# Fitting a nanobody to a YchJ-like domain

How can a few loops complement a surface that mixes aromatic rings, charges of both signs and exposed backbone? Burying nonpolar groups is favorable, but polar groups stripped of water need new partners. This is the problem posed by the YchJ-like middle NTF2-like domain-containing protein from Simiduia.

Target sequence: MLVESCPCCSGKSYAACCGPIHAGGAAASPETLMRSRFAAHALGLFDYILASWSDEARPAVDQAGLRDWLAAAQFGHLRVIAAQDDWVEFECWYKQNDQLEQLHDRSYFVHEHGHWRYHRSEAPRSKPSVPGRNDPCPCGSGKKHKKCCG

Starting nanobody: QLQLVESGGGLVQAGGSLRLSCTASGRVSAMGWFRQGPGKEREFVASIIWIFGDTYYADSVKGRFTISRDNAKNTLYLQMNSLKSEDTAVYYCAKLPYYGGYSRVYYNSSYTVWGKGTRVTVSS

All structures and binding outcomes here are computed, and none is measured experimentally. Numbering runs sequentially along each chain, without an antibody scheme. Mutations are always in the binder, and each mutant is built from and compared with the working design, the best so far.

## Mutant 1

Do Ile51 to Asn, Gly101 to Pro and Arg104 to Trp disrupt association with the target?

Prediction: Yes, severely. In the working design, Ile51 touches target Ala60, Gly101 grazes target Asp105, Tyr118 and Ser121, and Arg104 lies against target Trp69 and Leu103. The mutant cannot be placed reliably, so contacts offer no explanation. Proline may distort the loop, but its effect is not isolated.

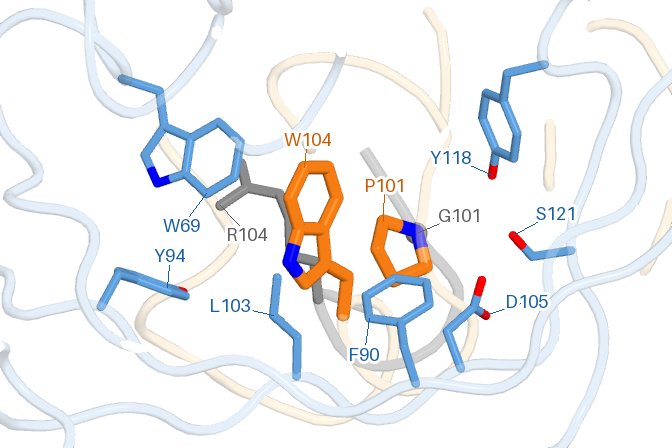
Arg104 to Trp and Gly101 to Pro (old side chains gray, new orange) near target Trp69, Leu103 and Asp105 (blue). The close-ups each come from a single predicted structure, whose polar contacts are dashed; some don't hold up in repeat predictions, and the text doesn't count them.

## Mutant 2

Is affinity lost or gained with Ile51 to Lys and Phe52 to Trp?

Prediction: A large gain is expected, and this becomes the working design. Position 51 moves from target Ala60 to Glu56, whose charge suits lysine. Trp52 keeps phenylalanine's contacts with target His119 and Arg120 and trades Ala57 for Glu56. Complementary charge and a broader ring may both contribute.

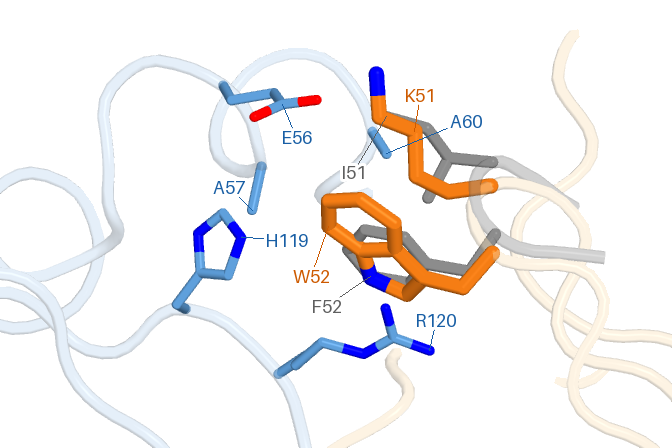
Phe52 to Trp and Ile51 to Lys, with target Glu56, Ala60, His119 and Arg120.

## Mutant 3

Do Trp52 to Tyr and Arg104 to Gln improve binding, or are they a liability?

Prediction: Together they are a serious liability. Tyr52 loses target His119 and Arg120 and only brushes Glu56 and Ala57, while position 104 shifts from target Trp69 to Leu103. Lost tryptophan packing is a plausible cause, though the two effects are entangled.

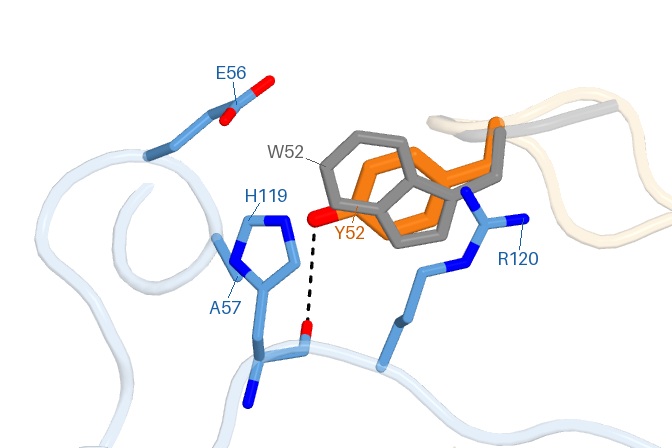
Trp52 to Tyr, with target Glu56, Ala57, His119 and Arg120.

## Mutant 4

Does the nanobody bind better with Lys51 to Ile, Trp52 to Phe and Asn108 to Pro?

Prediction: No, worse. Positions 51 and 52 regain their starting residues and leave target Glu56 for Ala60 and Ala57. Position 108 has no lasting contact either way. This supports the value of the lysine and tryptophan pair, although proline may have its own effect.

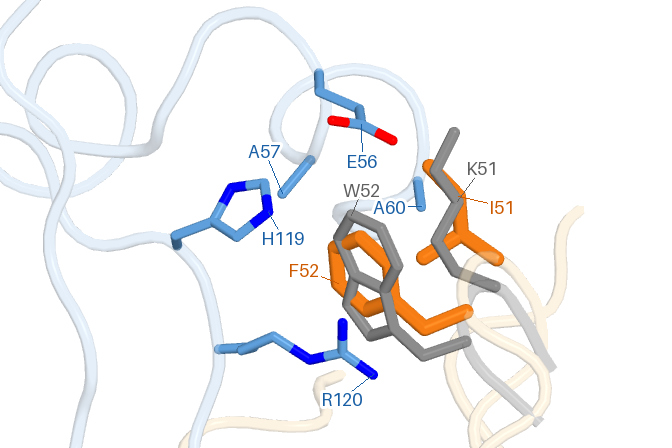
Trp52 to Phe and Lys51 to Ile, with target Glu56, Ala57 and Ala60.

## Mutant 5

Does Gly100 to Ser disrupt association?

Prediction: Yes, modelled association weakens. Glycine lightly touches target Trp69 and Leu103, whereas serine makes a backbone hydrogen bond to target Tyr118, and neighboring loop contacts rearrange. The new bond seems not to repay that rearrangement or the cost of a polar group near hydrophobic side chains.

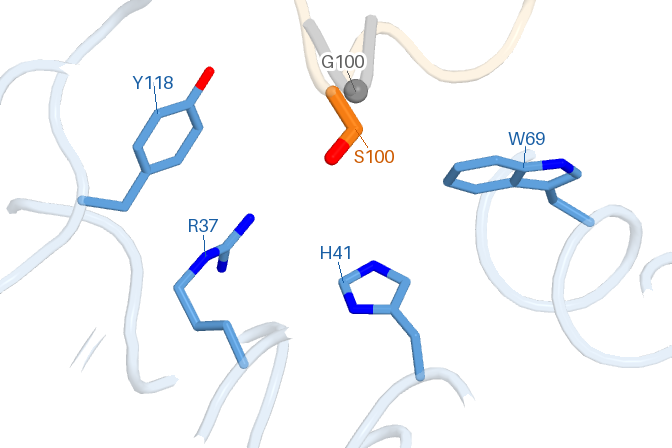
Gly100 to Ser, with target Trp69 and Tyr118.

## Mutant 6

Is affinity lost or gained with Val28 to Thr, Gly100 to Leu and Arg104 to Gln?

Prediction: Affinity rises, and all three mutations enter the working design. Leu100 rests against target Trp69 and Leu103, which glycine hardly reaches. Gln104 contacts both, where arginine meets only Trp69, and Thr28 gains a faint contact with target Ala60. Covering the hydrophobic patch probably helps, but no single mutation can take the credit.

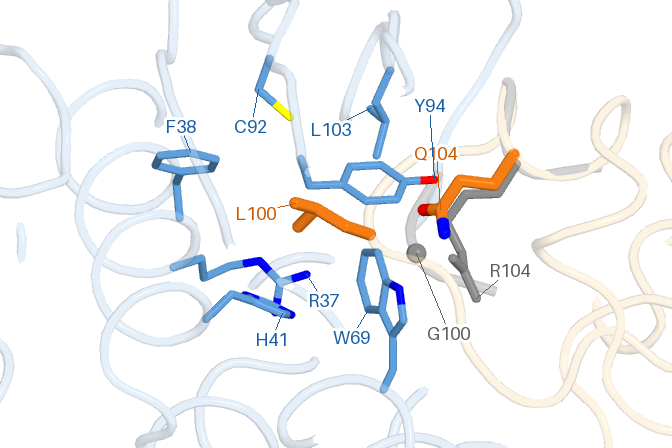
Gly100 to Leu and Arg104 to Gln, with target Trp69 and Leu103.

## Mutant 7

Do Arg27 to Pro and Leu100 to Phe improve binding, or are they a liability?

Prediction: Neither; the pair is roughly neutral and is not kept. Phe100 retains leucine's partners and adds target Arg37, Phe38, His41, Phe90 and Cys92. Pro27 touches target Asp62 but gives up arginine's hydrogen bond to the backbone of target Pro59. A gain and a loss may cancel, or both may be small.

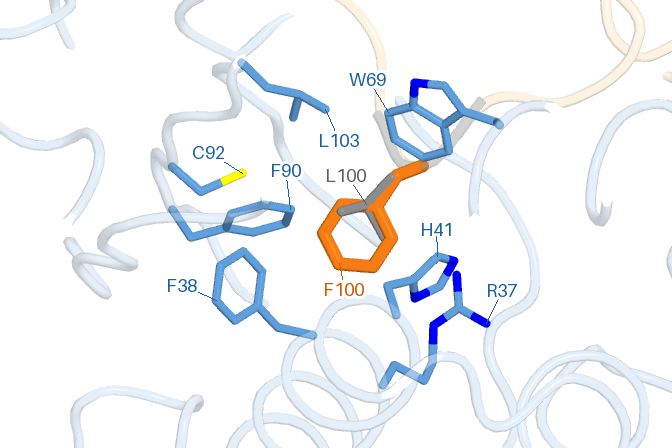
Leu100 to Phe, with target Phe38, His41, Trp69, Phe90 and Leu103.

## Mutant 8

Does the nanobody bind better with Tyr98 to Gln and Ser103 to Gln?

Prediction: No, far worse. Tyr98 hydrogen-bonds to target His41 and nestles among Trp53, Val61, Leu66 and Trp69. Glutamine keeps only Trp53 and Leu66 of these. Binder position 103 still bonds to the backbone of target His104, so the missing ring is the likelier cause.

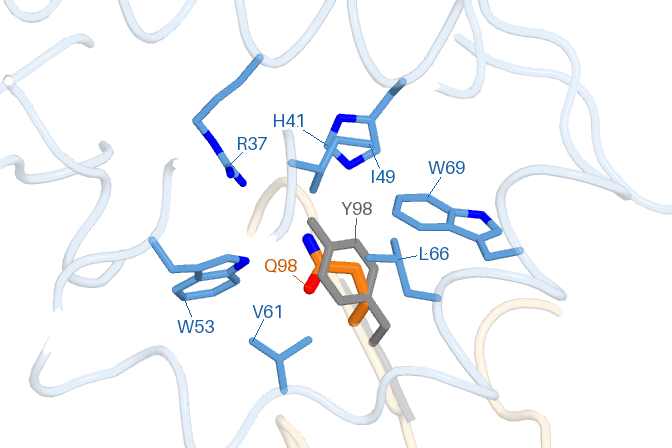
Tyr98 to Gln, with target His41, Trp53, Val61, Leu66 and Trp69.

## Mutant 9

Do Tyr98 to Gly, Leu100 to Phe and Tyr102 to Phe disrupt association?

Prediction: Yes, greatly. Gly98 merely skims target Gly65, Leu66 and Trp69. Phe100 again reaches more of the target, and Phe102 preserves tyrosine's contacts, including the backbone hydrogen bond to target Asp105. Extra packing at position 100 apparently cannot compensate for vacating Tyr98's pocket.

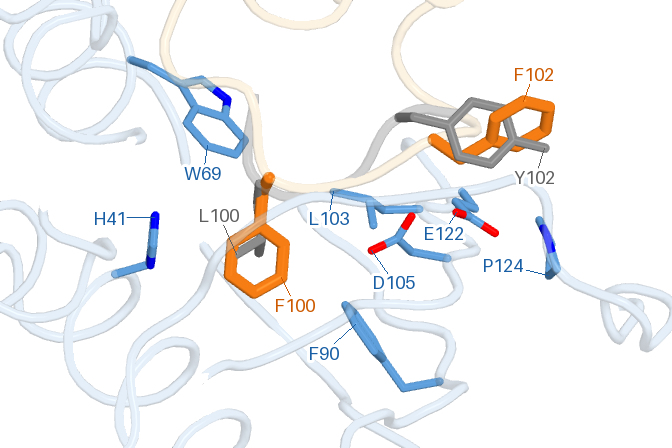
Leu100 to Phe and Tyr102 to Phe, with target Trp69, Phe90, Asp105 and Pro124.

## Mutant 10

Is affinity lost or gained with Tyr98 to Phe?

Prediction: Affinity falls. The ring still meets target Trp53, Leu66 and Trp69, but loses the hydrogen bond to His41 and the packing against His41 and Val61. Only a hydroxyl is removed, which suggests that this largely hydrophobic pocket also rewards a polar partner for its histidine.

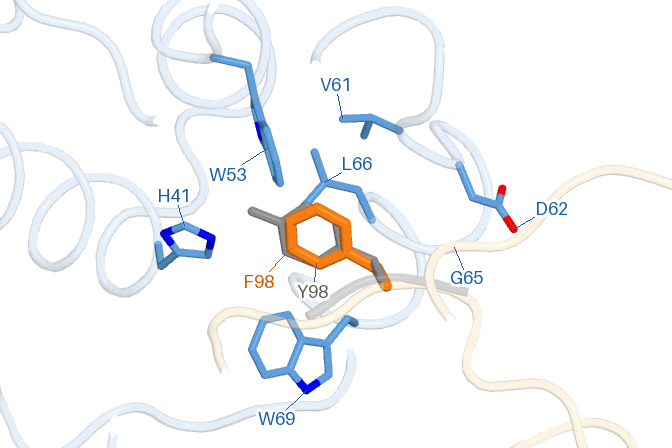
Tyr98 to Phe, with target His41, Trp53, Val61 and Trp69.

## Mutant 11

Do Arg27 to Thr and Ser103 to Val improve binding, or are they a liability?

Prediction: They are a liability. The shorter Thr27 loses the hydrogen bond to the backbone of target Pro59. Val103 lies against target Leu103 and His104 but has no hydroxyl to bond to the His104 backbone. Either missing bond could explain the decline.

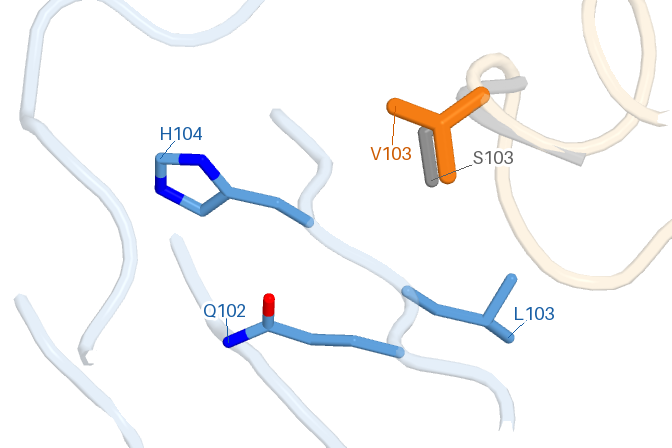
Ser103 to Val, with target Gln102, Leu103 and His104.

## Mutant 12

Does the nanobody bind better with Trp52 to Arg?

Prediction: No, much worse. Arginine abandons target Glu56 and His119 and puts a positive charge beside target Arg120, whose salt bridge with binder Asp54 disappears. Repulsion probably compounds the loss of aromatic packing.

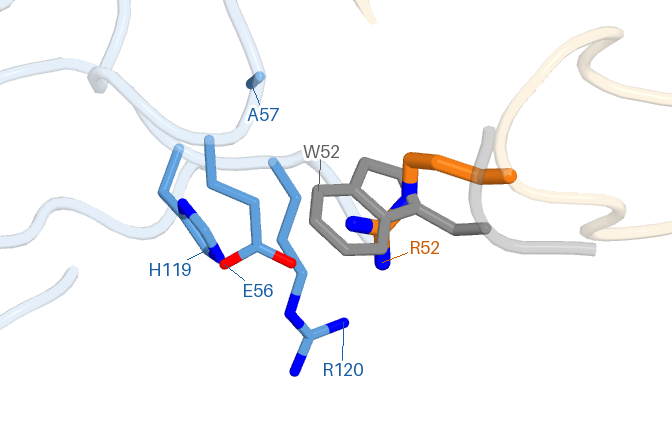
Trp52 to Arg, with target Glu56, His119 and Arg120.

## Mutant 13

Do Trp52 to Tyr and Tyr102 to Phe disrupt association?

Prediction: Yes, severely. In the working design, Trp52 covers target Glu56, His119 and Arg120, while Tyr102 lies along target Asp105 and Glu122 through Pro124. No dependable complex emerges to show what replaces these contacts. Tyr52 also appears in mutant 3, making it a suspect without proving the case.

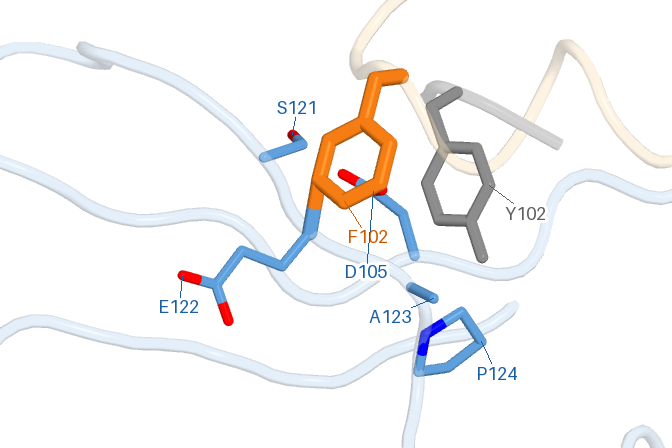
Tyr102 to Phe, with target Asp105, Glu122, Ala123 and Pro124.

## Mutant 14

Is affinity lost or gained with Tyr98 to Phe and Ser103 to Arg?

Prediction: A large loss is expected. The hydroxyls that bond to target His41 and the backbone of target His104 both go, and the mutant's placement is too uncertain to interpret. The drop exceeds that for Phe98 alone, suggesting that bulky, charged Arg103 adds a penalty.

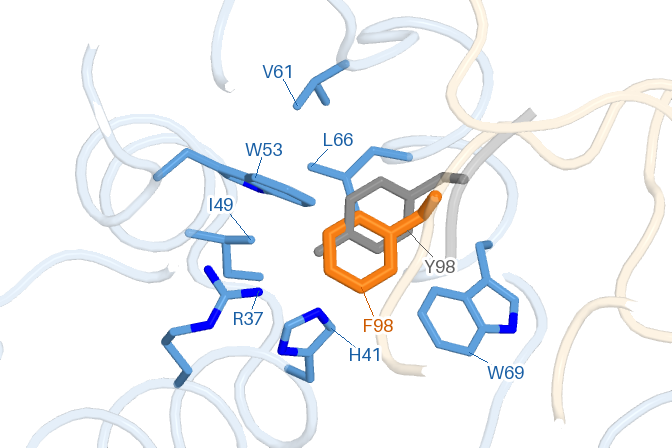
Tyr98 to Phe, with target His41, Ile49, Trp53 and Leu66.

## Mutant 15

Does Ser29 to Ile improve binding, or is it a liability?

Prediction: It improves binding and joins the working design. Serine has no steady partner, whereas isoleucine reaches target Trp53, Ala60 and Val61, plausibly extending the hydrophobic cluster around binder Tyr98. Binder Lys51 also gains a salt bridge with target Glu56, and binder Pro97 a backbone hydrogen bond with target Asp62.

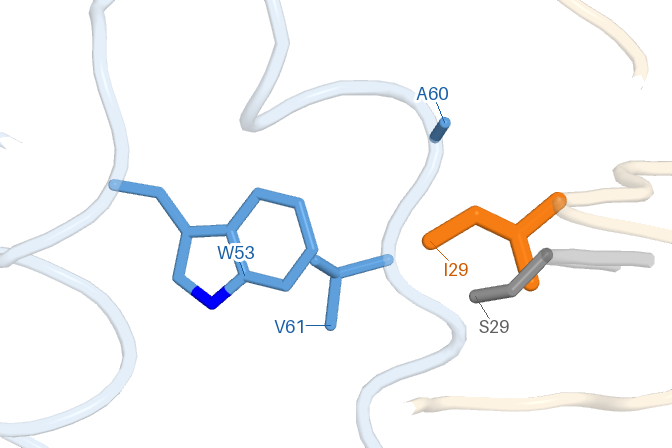
Ser29 to Ile, with target Trp53, Ala60 and Val61.

## Mutant 16

Does the nanobody bind better with Tyr102 to Phe and Gln104 to Glu?

Prediction: No, far worse. In this working design, Tyr102 hydrogen-bonds to the backbone of target Ser121. Phenylalanine cannot, though its own backbone still bonds to target Asp105. Glu104 keeps target Leu103 but loses Trp69. The missing hydroxyl and a carboxylate beside a hydrophobic patch may both be costly.

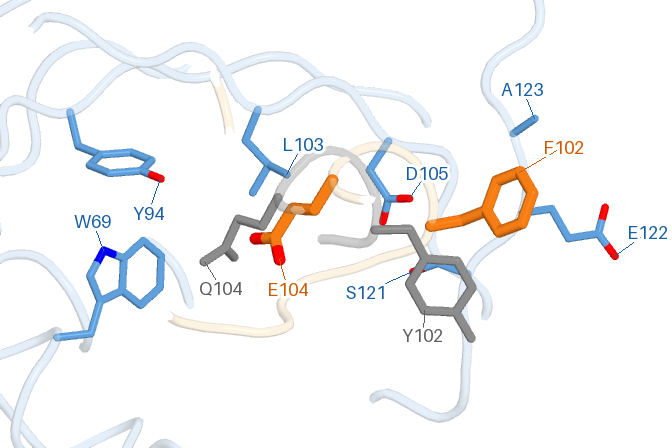
Tyr102 to Phe and Gln104 to Glu, with target Trp69, Leu103, Asp105 and Ser121.

## What this target wants

Mutant 15 is the overall best, with a confidently modelled interface and far better predicted binding than the start. It carries Val28 to Thr, Ser29 to Ile, Ile51 to Lys, Phe52 to Trp, Gly100 to Leu and Arg104 to Gln.

Final sequence: QLQLVESGGGLVQAGGSLRLSCTASGRTIAMGWFRQGPGKEREFVASIIWKWGDTYYADSVKGRFTISRDNAKNTLYLQMNSLKSEDTAVYYCAKLPYYLGYSQVYYNSSYTVWGKGTRVTVSS

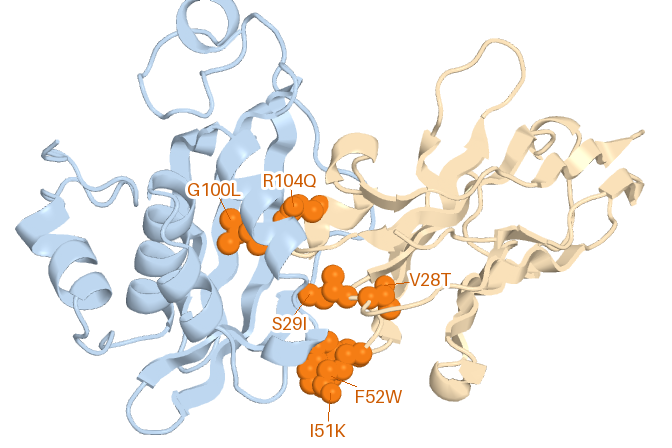
The final complex, with the target pale blue, the binder pale orange and side chains that differ from the start as orange spheres.

The predictions favor a hydrophobic center with well-placed polar groups. Binder Tyr98 supplies a ring for the pocket around target Trp53 and a hydroxyl for target His41, with the binder's aliphatic Ile29 alongside. Nonpolar Leu100 and neutral Gln104, adopted together, cover target Trp69 and Leu103.

Around that center, they favor broad, aromatic Trp52 against target His119 and Arg120, with binder Lys51 and Asp54 pairing with target Glu56 and Arg120. Binder Arg27, Tyr102 and Ser103 offer hydrogen bonds to the target's backbone, though their value is inferred only from combined mutations.

The predictions disfavor arginine, and probably smaller rings, at binder position 52, as well as serine at 100 and loss of either ring or hydroxyl at 98. Proline at 101, larger residues at 103 and glutamate at 104 also merit caution, since each appears only in combinations predicted to bind worse.